# MerR HTH family regulatory protein: nanobody variants, one at a time

Target, MerR HTH family regulatory protein from Bacteroidota (possibly one domain of it): MDTSKNISVAQCCTYYKIETTFVQSLNDYGLITLTQTEEEYFIDYDQLADLERFVHLHYDMDINLEGIEAITHLLNRVHDLQHEVKQLRRELGHGK

Starting binder, a nanobody (VHH): EVQLVESGGGLVQAGGSLRLSCVASGITLDDLFLAWYRQPPGNERDWVATIILIAIFYADSVKGRFTVSRDNAKNTLYLQMNSLEPEDTATYYCWDLMRHIWGQGTLVTVSS

In silico complex, binder last:
Amino acid sequence: MDTSKNISVAQCCTYYKIETTFVQSLNDYGLITLTQTEEEYFIDYDQLADLERFVHLHYDMDINLEGIEAITHLLNRVHDLQHEVKQLRRELGHGK
Amino acid sequence: EVQLVESGGGLVQAGGSLRLSCVASGITLDDLFLAWYRQPPGNERDWVATIILIAIFYADSVKGRFTVSRDNAKNTLYLQMNSLEPEDTATYYCWDLMRHIWGQGTLVTVSS
Repeated sequence: MDTSKNISVAQCCTYYKIETTFVQSLNDYGLITLTQTEEEYFIDYDQLADLERFVHLHYDMDINLEGIEAITHLLNRVHDLQHEVKQLRRELGHGK
Repeated sequence: EVQLVESGGGLVQAGGSLRLSCVASGITLDDLFLAWYRQPPGNERDWVATIILIAIFYADSVKGRFTVSRDNAKNTLYLQMNSLEPEDTATYYCWDLMRHIWGQGTLVTVSS
């Protein structure tokens, strides 16, 4: 049994007032990973911050799954580039 | 310790203006995915506005009245609220969606 803390998809959907089909779609896109134990699906606690972001994008901003996937990949790429720029500036002695 | 602290709330007459501040400590707010939310008394949280990079999005209920801006030198996110109505009464929160950090909120009360 995994010793990580988790929450069932059912409890999560009740808490955030979202549809289970949305969570399943996030899993299908690889944005959230679900763990199955017996007859129930679970989300690890360390993914709840990601889930809250996706909930905001979809339910508050009306962005569909394809848009959420694109936004997520682009933000990750920007973050990586920002890290690379900071590293290169440090190596060249420019602002930190 | 990473924290977001909101300020600038208070009592204001309908039609008035307030500017809320969200000051970050322990991190730099030049980052990518920030939001303002509000929670009216006895009600659920409502989305107000979101910044993704340079793009800014507003809930329909505040478009044209509220403006988000940033001062990177002060590590601060602002919410300028104009033409306030009693329905804008709420505790206002800032949220860093990439780091999953919420502020503690600042109360805005708009009287008739």

Proteins of the MerR family are transcription regulators that bind DNA. Binder residues are numbered straight along the chain shown, not by an antibody scheme. None of what follows has been tested at the bench: structures and outcomes alike are computed.

The site is mostly helical. Target residues Leu57, Met61, Ile71, Leu74, Leu75 and Val78 supply greasy surface, while Glu52, Arg53, His56, Asp60, Asn76 and His79 bring charge and polarity. Lys17 comes in from a loop.

In the starting design, binder residues Leu32 (CDR1) and Leu53 (CDR2) cover Leu75 and Val78, and Phe33 (CDR1) reaches Arg53, His56, Leu57 and Leu75. Framework residues Tyr37 and Trp47 meet His56 and Asp60, and Glu44 forms a salt bridge with Lys17. CDR3 adds Trp95, Leu97, Met98 and His100 around Glu52 and Arg53. Each variant is compared with the working design, the best found up to that point.

## 1. Phe33Tyr + His100Met

What Phe33Tyr + His100Met does, basically, is reduce predicted binding. Phe33, in CDR1, packs against the target's Arg53, His56, Leu57 and Leu75; Tyr33 keeps all of these except His56. In CDR3, Met100 still covers Ala49 and Glu52 but gives up the hydrogen bond His100 makes to Glu52. Binder residues Leu97 and Met98 also lose their packing on Arg53. A plausible reason is the loss of polar pairing at Glu52, though the two substitutions can't be separated here. The starting design stays the working design.

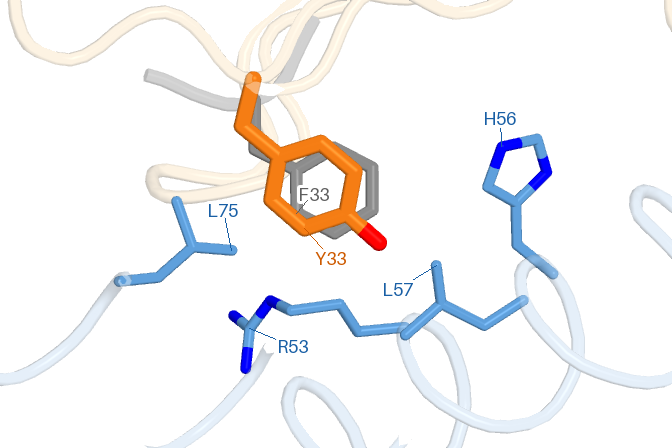
Close-up of Phe33Tyr, with the old side chain in gray, the new one in orange and target residues Arg53, His56, Leu57 and Leu75 in blue. Each close-up shows one of several predicted models, with close polar atoms joined by dashes; the text goes by what most predictions agree on, which may be fewer bonds.

## 2. His100Gly

His100Gly is likely neutral for binding the target, relative to the working design. His100 sits in CDR3, packed on the target's Ala49 and Glu52 and hydrogen-bonded to Glu52. Glycine has no side chain to do any of this, and only a loose touch on Ala49 remains. The prediction hardly moves, which suggests that the histidine's contacts add little overall. The working design is unchanged.

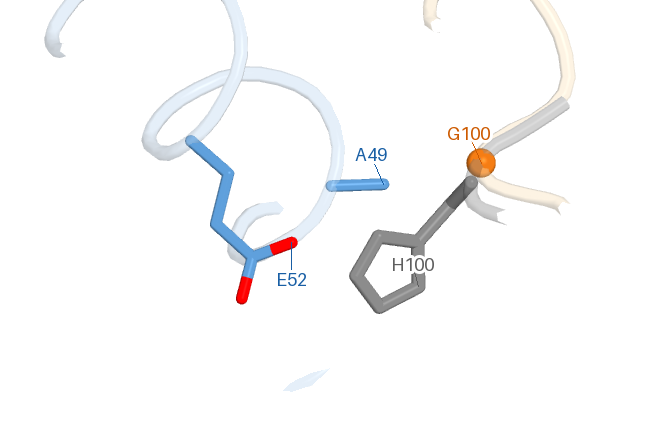
Close-up of His100Gly beside target residues Ala49 and Glu52.

## 3. Leu53Pro + Leu97Asp

The Leu53Pro + Leu97Asp variant's engagement with the target likely fades, and by a large margin. In the working design, Leu53 (CDR2) lies on the target's Leu75 and Val78, while Leu97 (CDR3) packs on Arg53 and His56 and its backbone hydrogen-bonds to Arg53. The model can't place the variant reliably, so there are no new contacts to read. Both substitutions remove a greasy side chain from the interface, which probably hurts, but their shares remain unknown. Neither is kept.

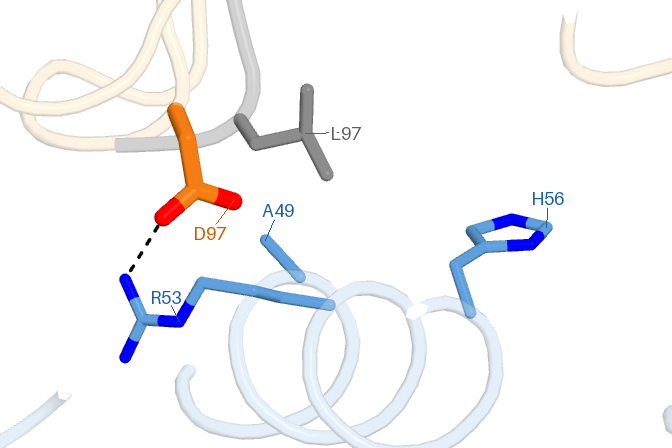
Close-up of Leu97Asp, with target residues Ala49, Arg53 and His56.

## 4. Met98Tyr + His100Gly

Versus the working design, the Met98Tyr + His100Gly variant is probably the stronger binder. Met98, in CDR3, only packs on the target's Arg53. Tyr98 packs on Leu75 and His79, hydrogen-bonds to Asn76, and makes a backbone hydrogen bond to Arg53. Gly100 again does little more than graze Ala49. Since His100Gly alone is predicted to be neutral, the gain likely comes from the tyrosine, whose ring and hydroxyl suit a patch that is part greasy, part polar. Both substitutions carry forward into the new working design.

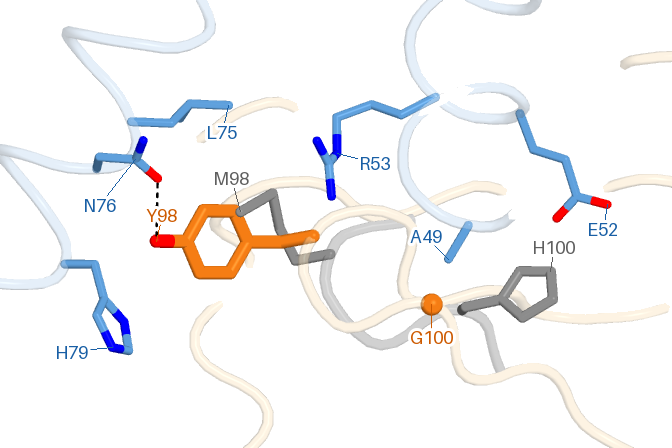
Close-up of Met98Tyr and His100Gly, with target residues Ala49, Glu52, Arg53, Leu75, Asn76 and His79.

## 5. Tyr98Ser

Tyr98Ser: a much worse binder, according to the prediction. Ser98 keeps the backbone hydrogen bond to the target's Arg53, but the packing on Leu75 and His79 and the hydrogen bond to Asn76 all go. Leu32 of the binder also lets go of Val78, while Trp95 picks up His56. As the backbone bond survives, the drop probably reflects the missing aromatic side chain. Tyr98 stays.

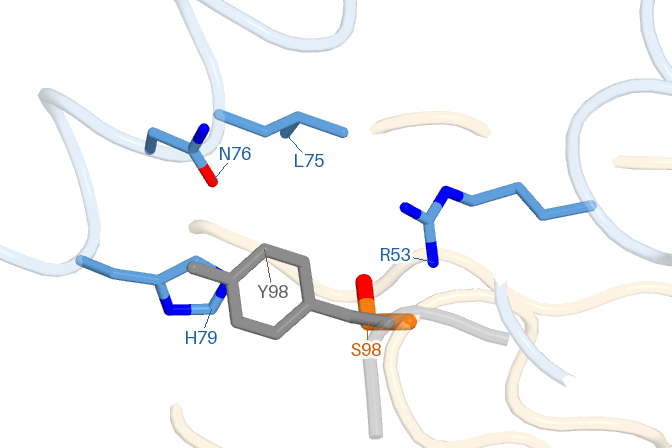
Close-up of Tyr98Ser, with target residues Arg53, Leu75, Asn76 and His79.

## 6. Tyr98Asn + Arg99Tyr

What Tyr98Asn + Arg99Tyr does, basically, is reduce predicted binding sharply. Asn98 is left with only loose contact to the target's Arg53 and Leu75, losing both of Tyr98's hydrogen bonds. Next to it in CDR3, Tyr99 grazes His79 much as Arg99 does. Trp95 gains His56, but Thr50 in CDR2 stops packing on that same residue. Asparagine is polar but small and not aromatic, so it likely can't fill the tyrosine's place; any effect of Arg99Tyr is not isolated. The working design stands.

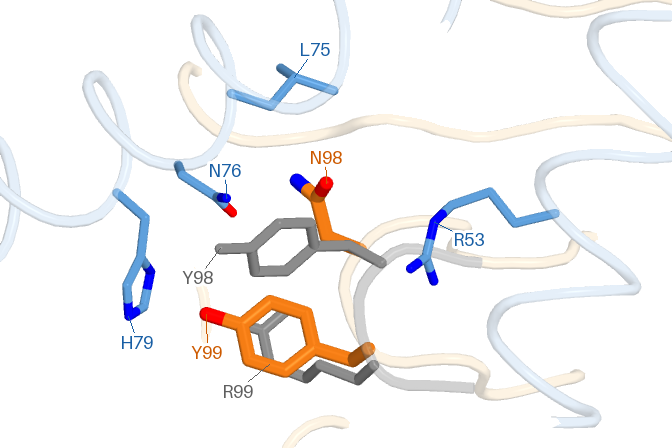
Close-up of Tyr98Asn and Arg99Tyr, with target residues Arg53, Leu75, Asn76 and His79.

## 7. Asp30Arg + Trp95Arg

Asp30Arg + Trp95Arg is likely, relative to the working design, strongly detrimental to binding the target. Residue 30, in CDR1, has no steady contact with the target before or after. In CDR3, Arg95 still packs on Glu52 and even adds a salt bridge to it. Elsewhere, though, Tyr37 loses its packing on His56 and its hydrogen bond to Asp60, and Glu44 no longer packs on Lys17. The new charge pair evidently doesn't make up for the change, and the contacts don't say which substitution does the damage. Neither is adopted.

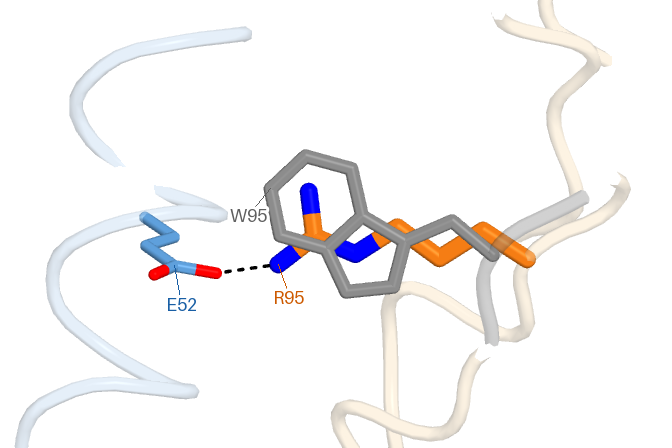
Close-up of Trp95Arg beside target residue Glu52.

## 8. Leu53Glu

The Leu53Glu variant's engagement with the target likely fades. Leu53, in CDR2, covers the target's Leu75 and Val78; Glu53 makes no steady contact at all. Phe33 also loses His56. Trp95 gains Arg53 and His56, and Trp102 gains a hydrogen bond to Glu52, yet the prediction still falls. The likely reason is that a charged side chain is a poor match for two greasy residues. Leu53 is retained.

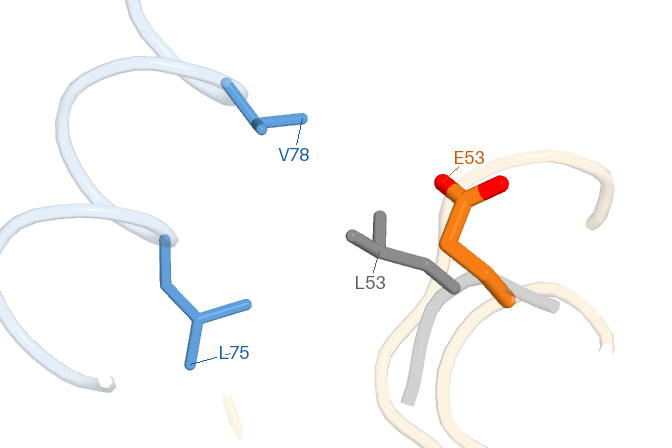
Close-up of Leu53Glu, with target residues Leu75 and Val78.

## 9. Phe57Ile + Arg99Tyr

Versus the working design, the Phe57Ile + Arg99Tyr variant is probably an equally good binder. Ile57, in CDR2, packs on the target's Met61 just as Phe57 does. Tyr99 now packs on His79 and hydrogen-bonds to it, where Arg99 only grazes it. Ile52, Trp95 and Tyr98 each pick up a contact too, with Met61, His56 and Asn76 respectively. Why these additions bring no predicted gain is not clear from the contacts. Neither substitution is carried forward.

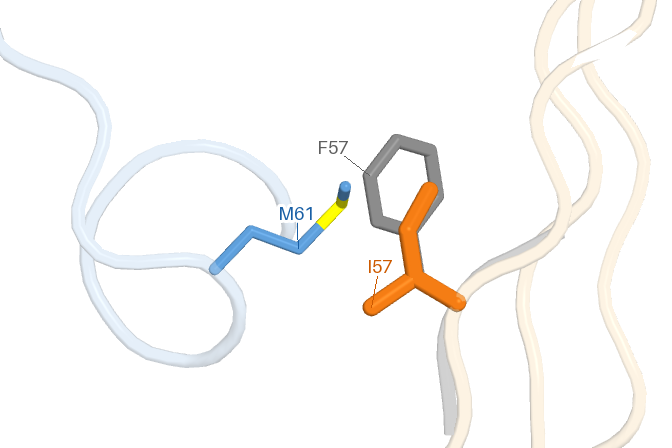
Close-up of Phe57Ile beside target residue Met61.

## 10. Gly100Lys

Gly100Lys: a far worse binder, by prediction. Gly100 only skims the target's Ala49, whereas Lys100 packs on Ala49 and Asp50 and forms a salt bridge with Asp50. It also brings a positive charge close to Arg53, and Glu44 loses its packing on Lys17. Repulsion between the like charges may outweigh the new salt bridge. Gly100 stays in place.

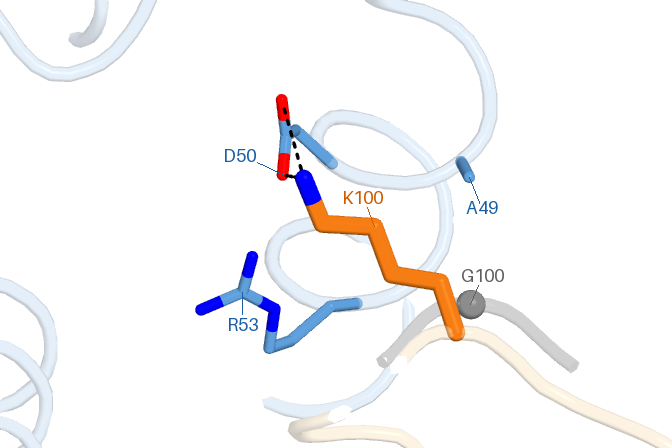
Close-up of Gly100Lys, with target residues Ala49, Asp50 and Arg53.

## 11. Tyr98Ile + Gly100His

What Tyr98Ile + Gly100His does, basically, is reduce predicted binding. Ile98 packs on the target's Arg53 but drops Leu75, His79 and both hydrogen bonds. His100 recovers the packing on Ala49 and Glu52 and the hydrogen bond to Glu52 seen in the starting design. Glu44 again stops packing on Lys17. Isoleucine is greasy but has neither ring nor hydroxyl, which probably matters here, though the pair is only tested together. The working design is kept.

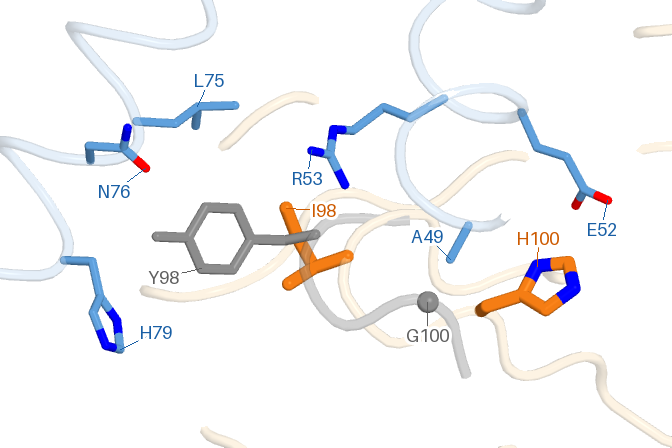
Close-up of Tyr98Ile and Gly100His, with target residues Ala49, Glu52, Arg53, Leu75, Asn76 and His79.

## 12. Tyr98Met + Arg99Glu

Tyr98Met + Arg99Glu is likely, relative to the working design, detrimental to binding the target. Met98 holds on to Leu75 alone, without His79 or the hydrogen bonds to Arg53 and Asn76. Glu99 has no steady contact, where Arg99 at least brushes His79. Trp95 gains packing on His56. The lost polar contacts of Tyr98 likely contribute, with the share due to Arg99Glu unresolved. Neither substitution is kept.

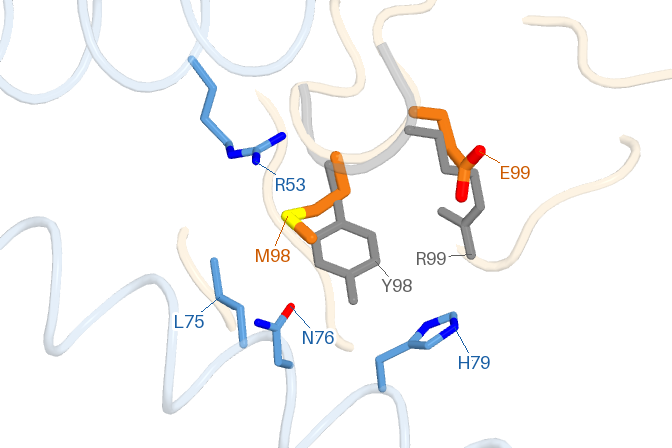
Close-up of Tyr98Met and Arg99Glu, with target residues Arg53, Leu75, Asn76 and His79.

## 13. Ile52Leu + Leu97Ala

The Ile52Leu + Leu97Ala variant's engagement with the target likely intensifies. In CDR2, Ile52 makes only glancing contact with the target's Leu57, Met61 and Leu75, while Leu52 packs on Ile71 and Leu75. In CDR3, Ala97 gives up Leu97's packing on Arg53 and His56 but keeps the backbone hydrogen bond to Arg53. Trp95 now packs on both of those residues, and Trp102 hydrogen-bonds to Glu52. Better greasy contact from Leu52 may help, but the credit can't be divided. Both substitutions join the working design.

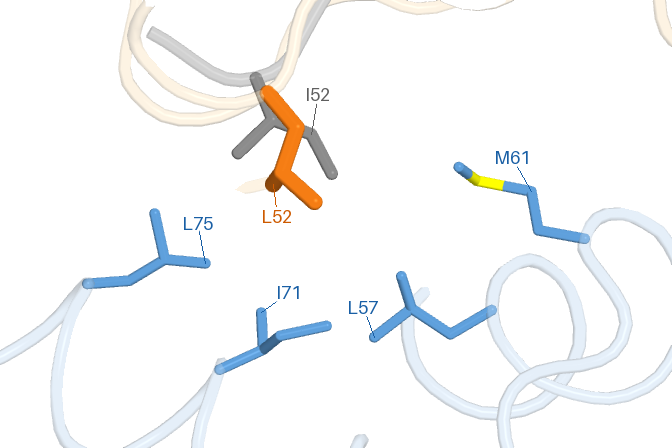
Close-up of Ile52Leu, with target residues Leu57, Met61, Ile71 and Leu75.

## 14. Phe57Ile

Versus the working design, the Phe57Ile variant is probably an equally good binder. This is the CDR2 substitution already seen alongside Arg99Tyr, now on its own. Ile57 packs on the target's Met61, as Phe57 does. One greasy side chain seems to serve as well as the other against methionine. Phe57 remains.

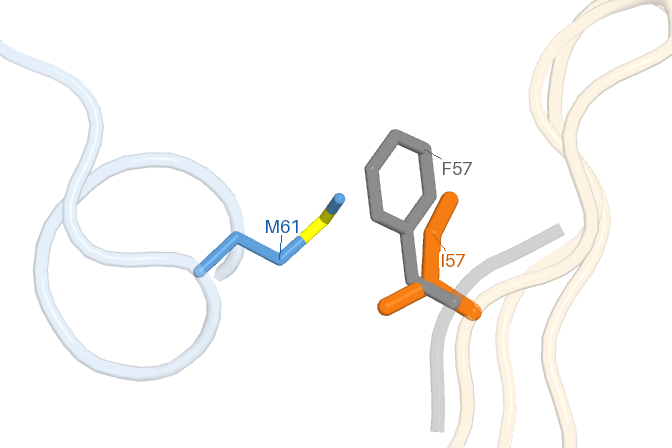
Close-up of Phe57Ile beside target residue Met61.

## 15. Phe33Lys + Tyr98Leu

Phe33Lys + Tyr98Leu: a far worse binder, the model predicts. Phe33 packs on the target's Arg53, His56, Leu57 and Leu75, and Tyr98 holds Arg53, Leu75, Asn76 and His79. The variant's placement is too uncertain to show what replaces those contacts. Lysine puts a positive charge where the phenylalanine faces Arg53 and greasy residues, a likely problem, but Tyr98Leu may be costly as well. Both are dropped.

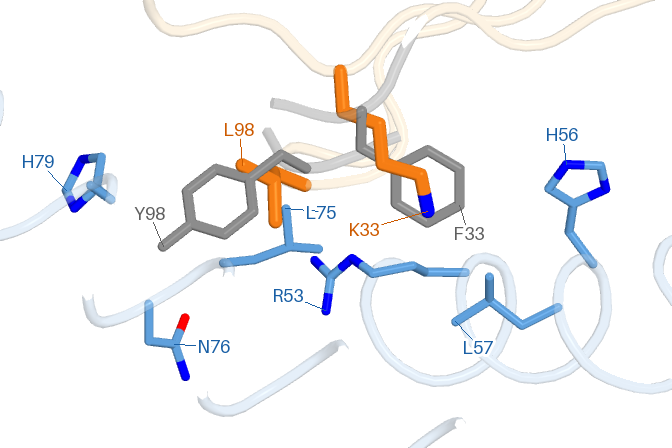
Close-up of Phe33Lys and Tyr98Leu, the variant laid onto the earlier design's pose, with target residues Arg53, His56, Leu57, Leu75, Asn76 and His79.

## 16. Gly100Trp

What Gly100Trp does, basically, is reduce predicted binding. Trp100 packs on the target's Ala49 and Glu52 and hydrogen-bonds to Glu52, far more than Gly100 manages. Binder residue Arg45 gains a salt bridge with Glu52, and Ala97 gains packing on Arg53. The contacts therefore don't explain the loss. Gly100 is retained.

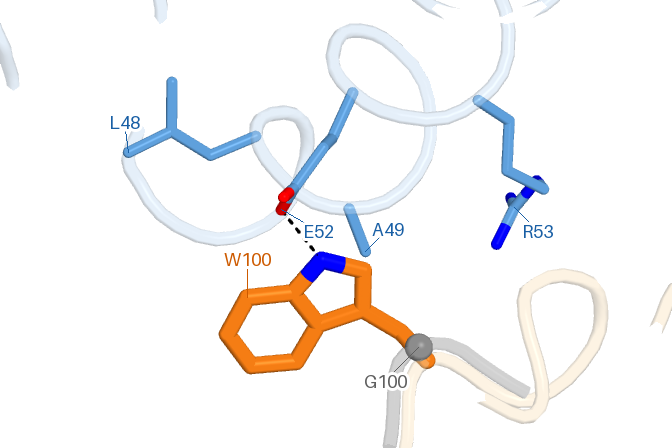
Close-up of Gly100Trp, with target residues Leu48, Ala49, Glu52 and Arg53.

## 17. Ile54Gly

Ile54Gly is likely, relative to the working design, beneficial for binding the target. Residue 54 lies in CDR2 and has no steady contact with the target as either isoleucine or glycine. No other contact changes to account for the gain, so its cause stays open. The substitution is carried forward.

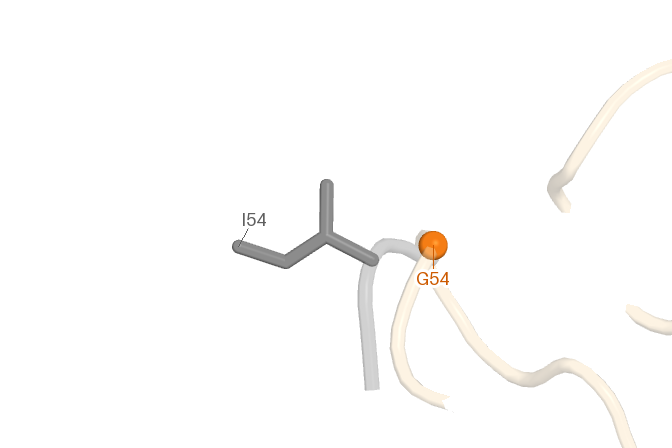
Close-up of Ile54Gly, which has no target residue close enough to be drawn.

## The final design

The best design overall is this last one, carrying Ile52Leu, Ile54Gly, Leu97Ala, Met98Tyr and His100Gly. It is predicted to bind far better than the starting design, with a confidently modelled interface.

Final binder: EVQLVESGGGLVQAGGSLRLSCVASGITLDDLFLAWYRQPPGNERDWVATILLGAIFYADSVKGRFTVSRDNAKNTLYLQMNSLEPEDTATYYCWDAYRGIWGQGTLVTVSS

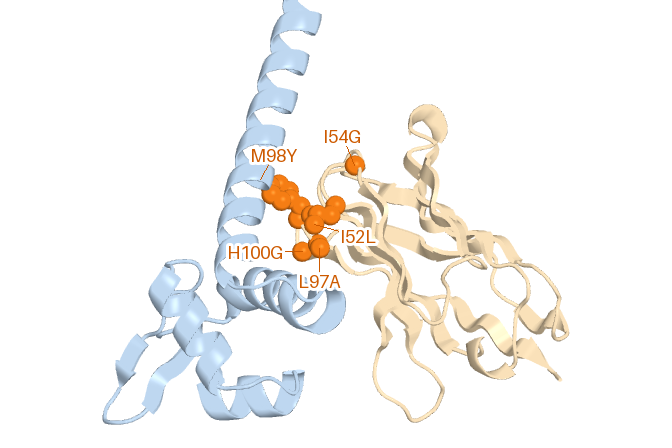
The whole final complex, with the target in pale blue, the binder in pale orange and the side chains that differ from the start shown as orange spheres.

## What this target wants from a binder

The predictions favor a greasy CDR2 and CDR1 surface against the target's helices. Position 53 needs a hydrophobic side chain over Leu75 and Val78: glutamate there costs binding by itself. Leucine at 52 looks useful against Ile71 and Leu75, though it is only tested together with Leu97Ala. Position 57 just needs something greasy on Met61, and Phe or Ile will do. Phe33 is best left alone, although both of its replacements come with a second substitution.

Position 98 is the clearest lesson. Tyrosine combines an aromatic ring for Leu75 and His79 with hydrogen bonding to Asn76. Serine alone is much worse, and Asn, Ile, Met and Leu all fall short in company with other changes.

Position 100 favors restraint. Glycine matches the original histidine, while lysine and tryptophan both lower the prediction despite adding contacts. Avoid placing positive charge near Arg53, and don't count on a new salt bridge to pay for itself, as Gly100Lys and the paired Trp95Arg both suggest. Finally, Ile54Gly is a reminder that a residue can matter to the prediction without touching the target.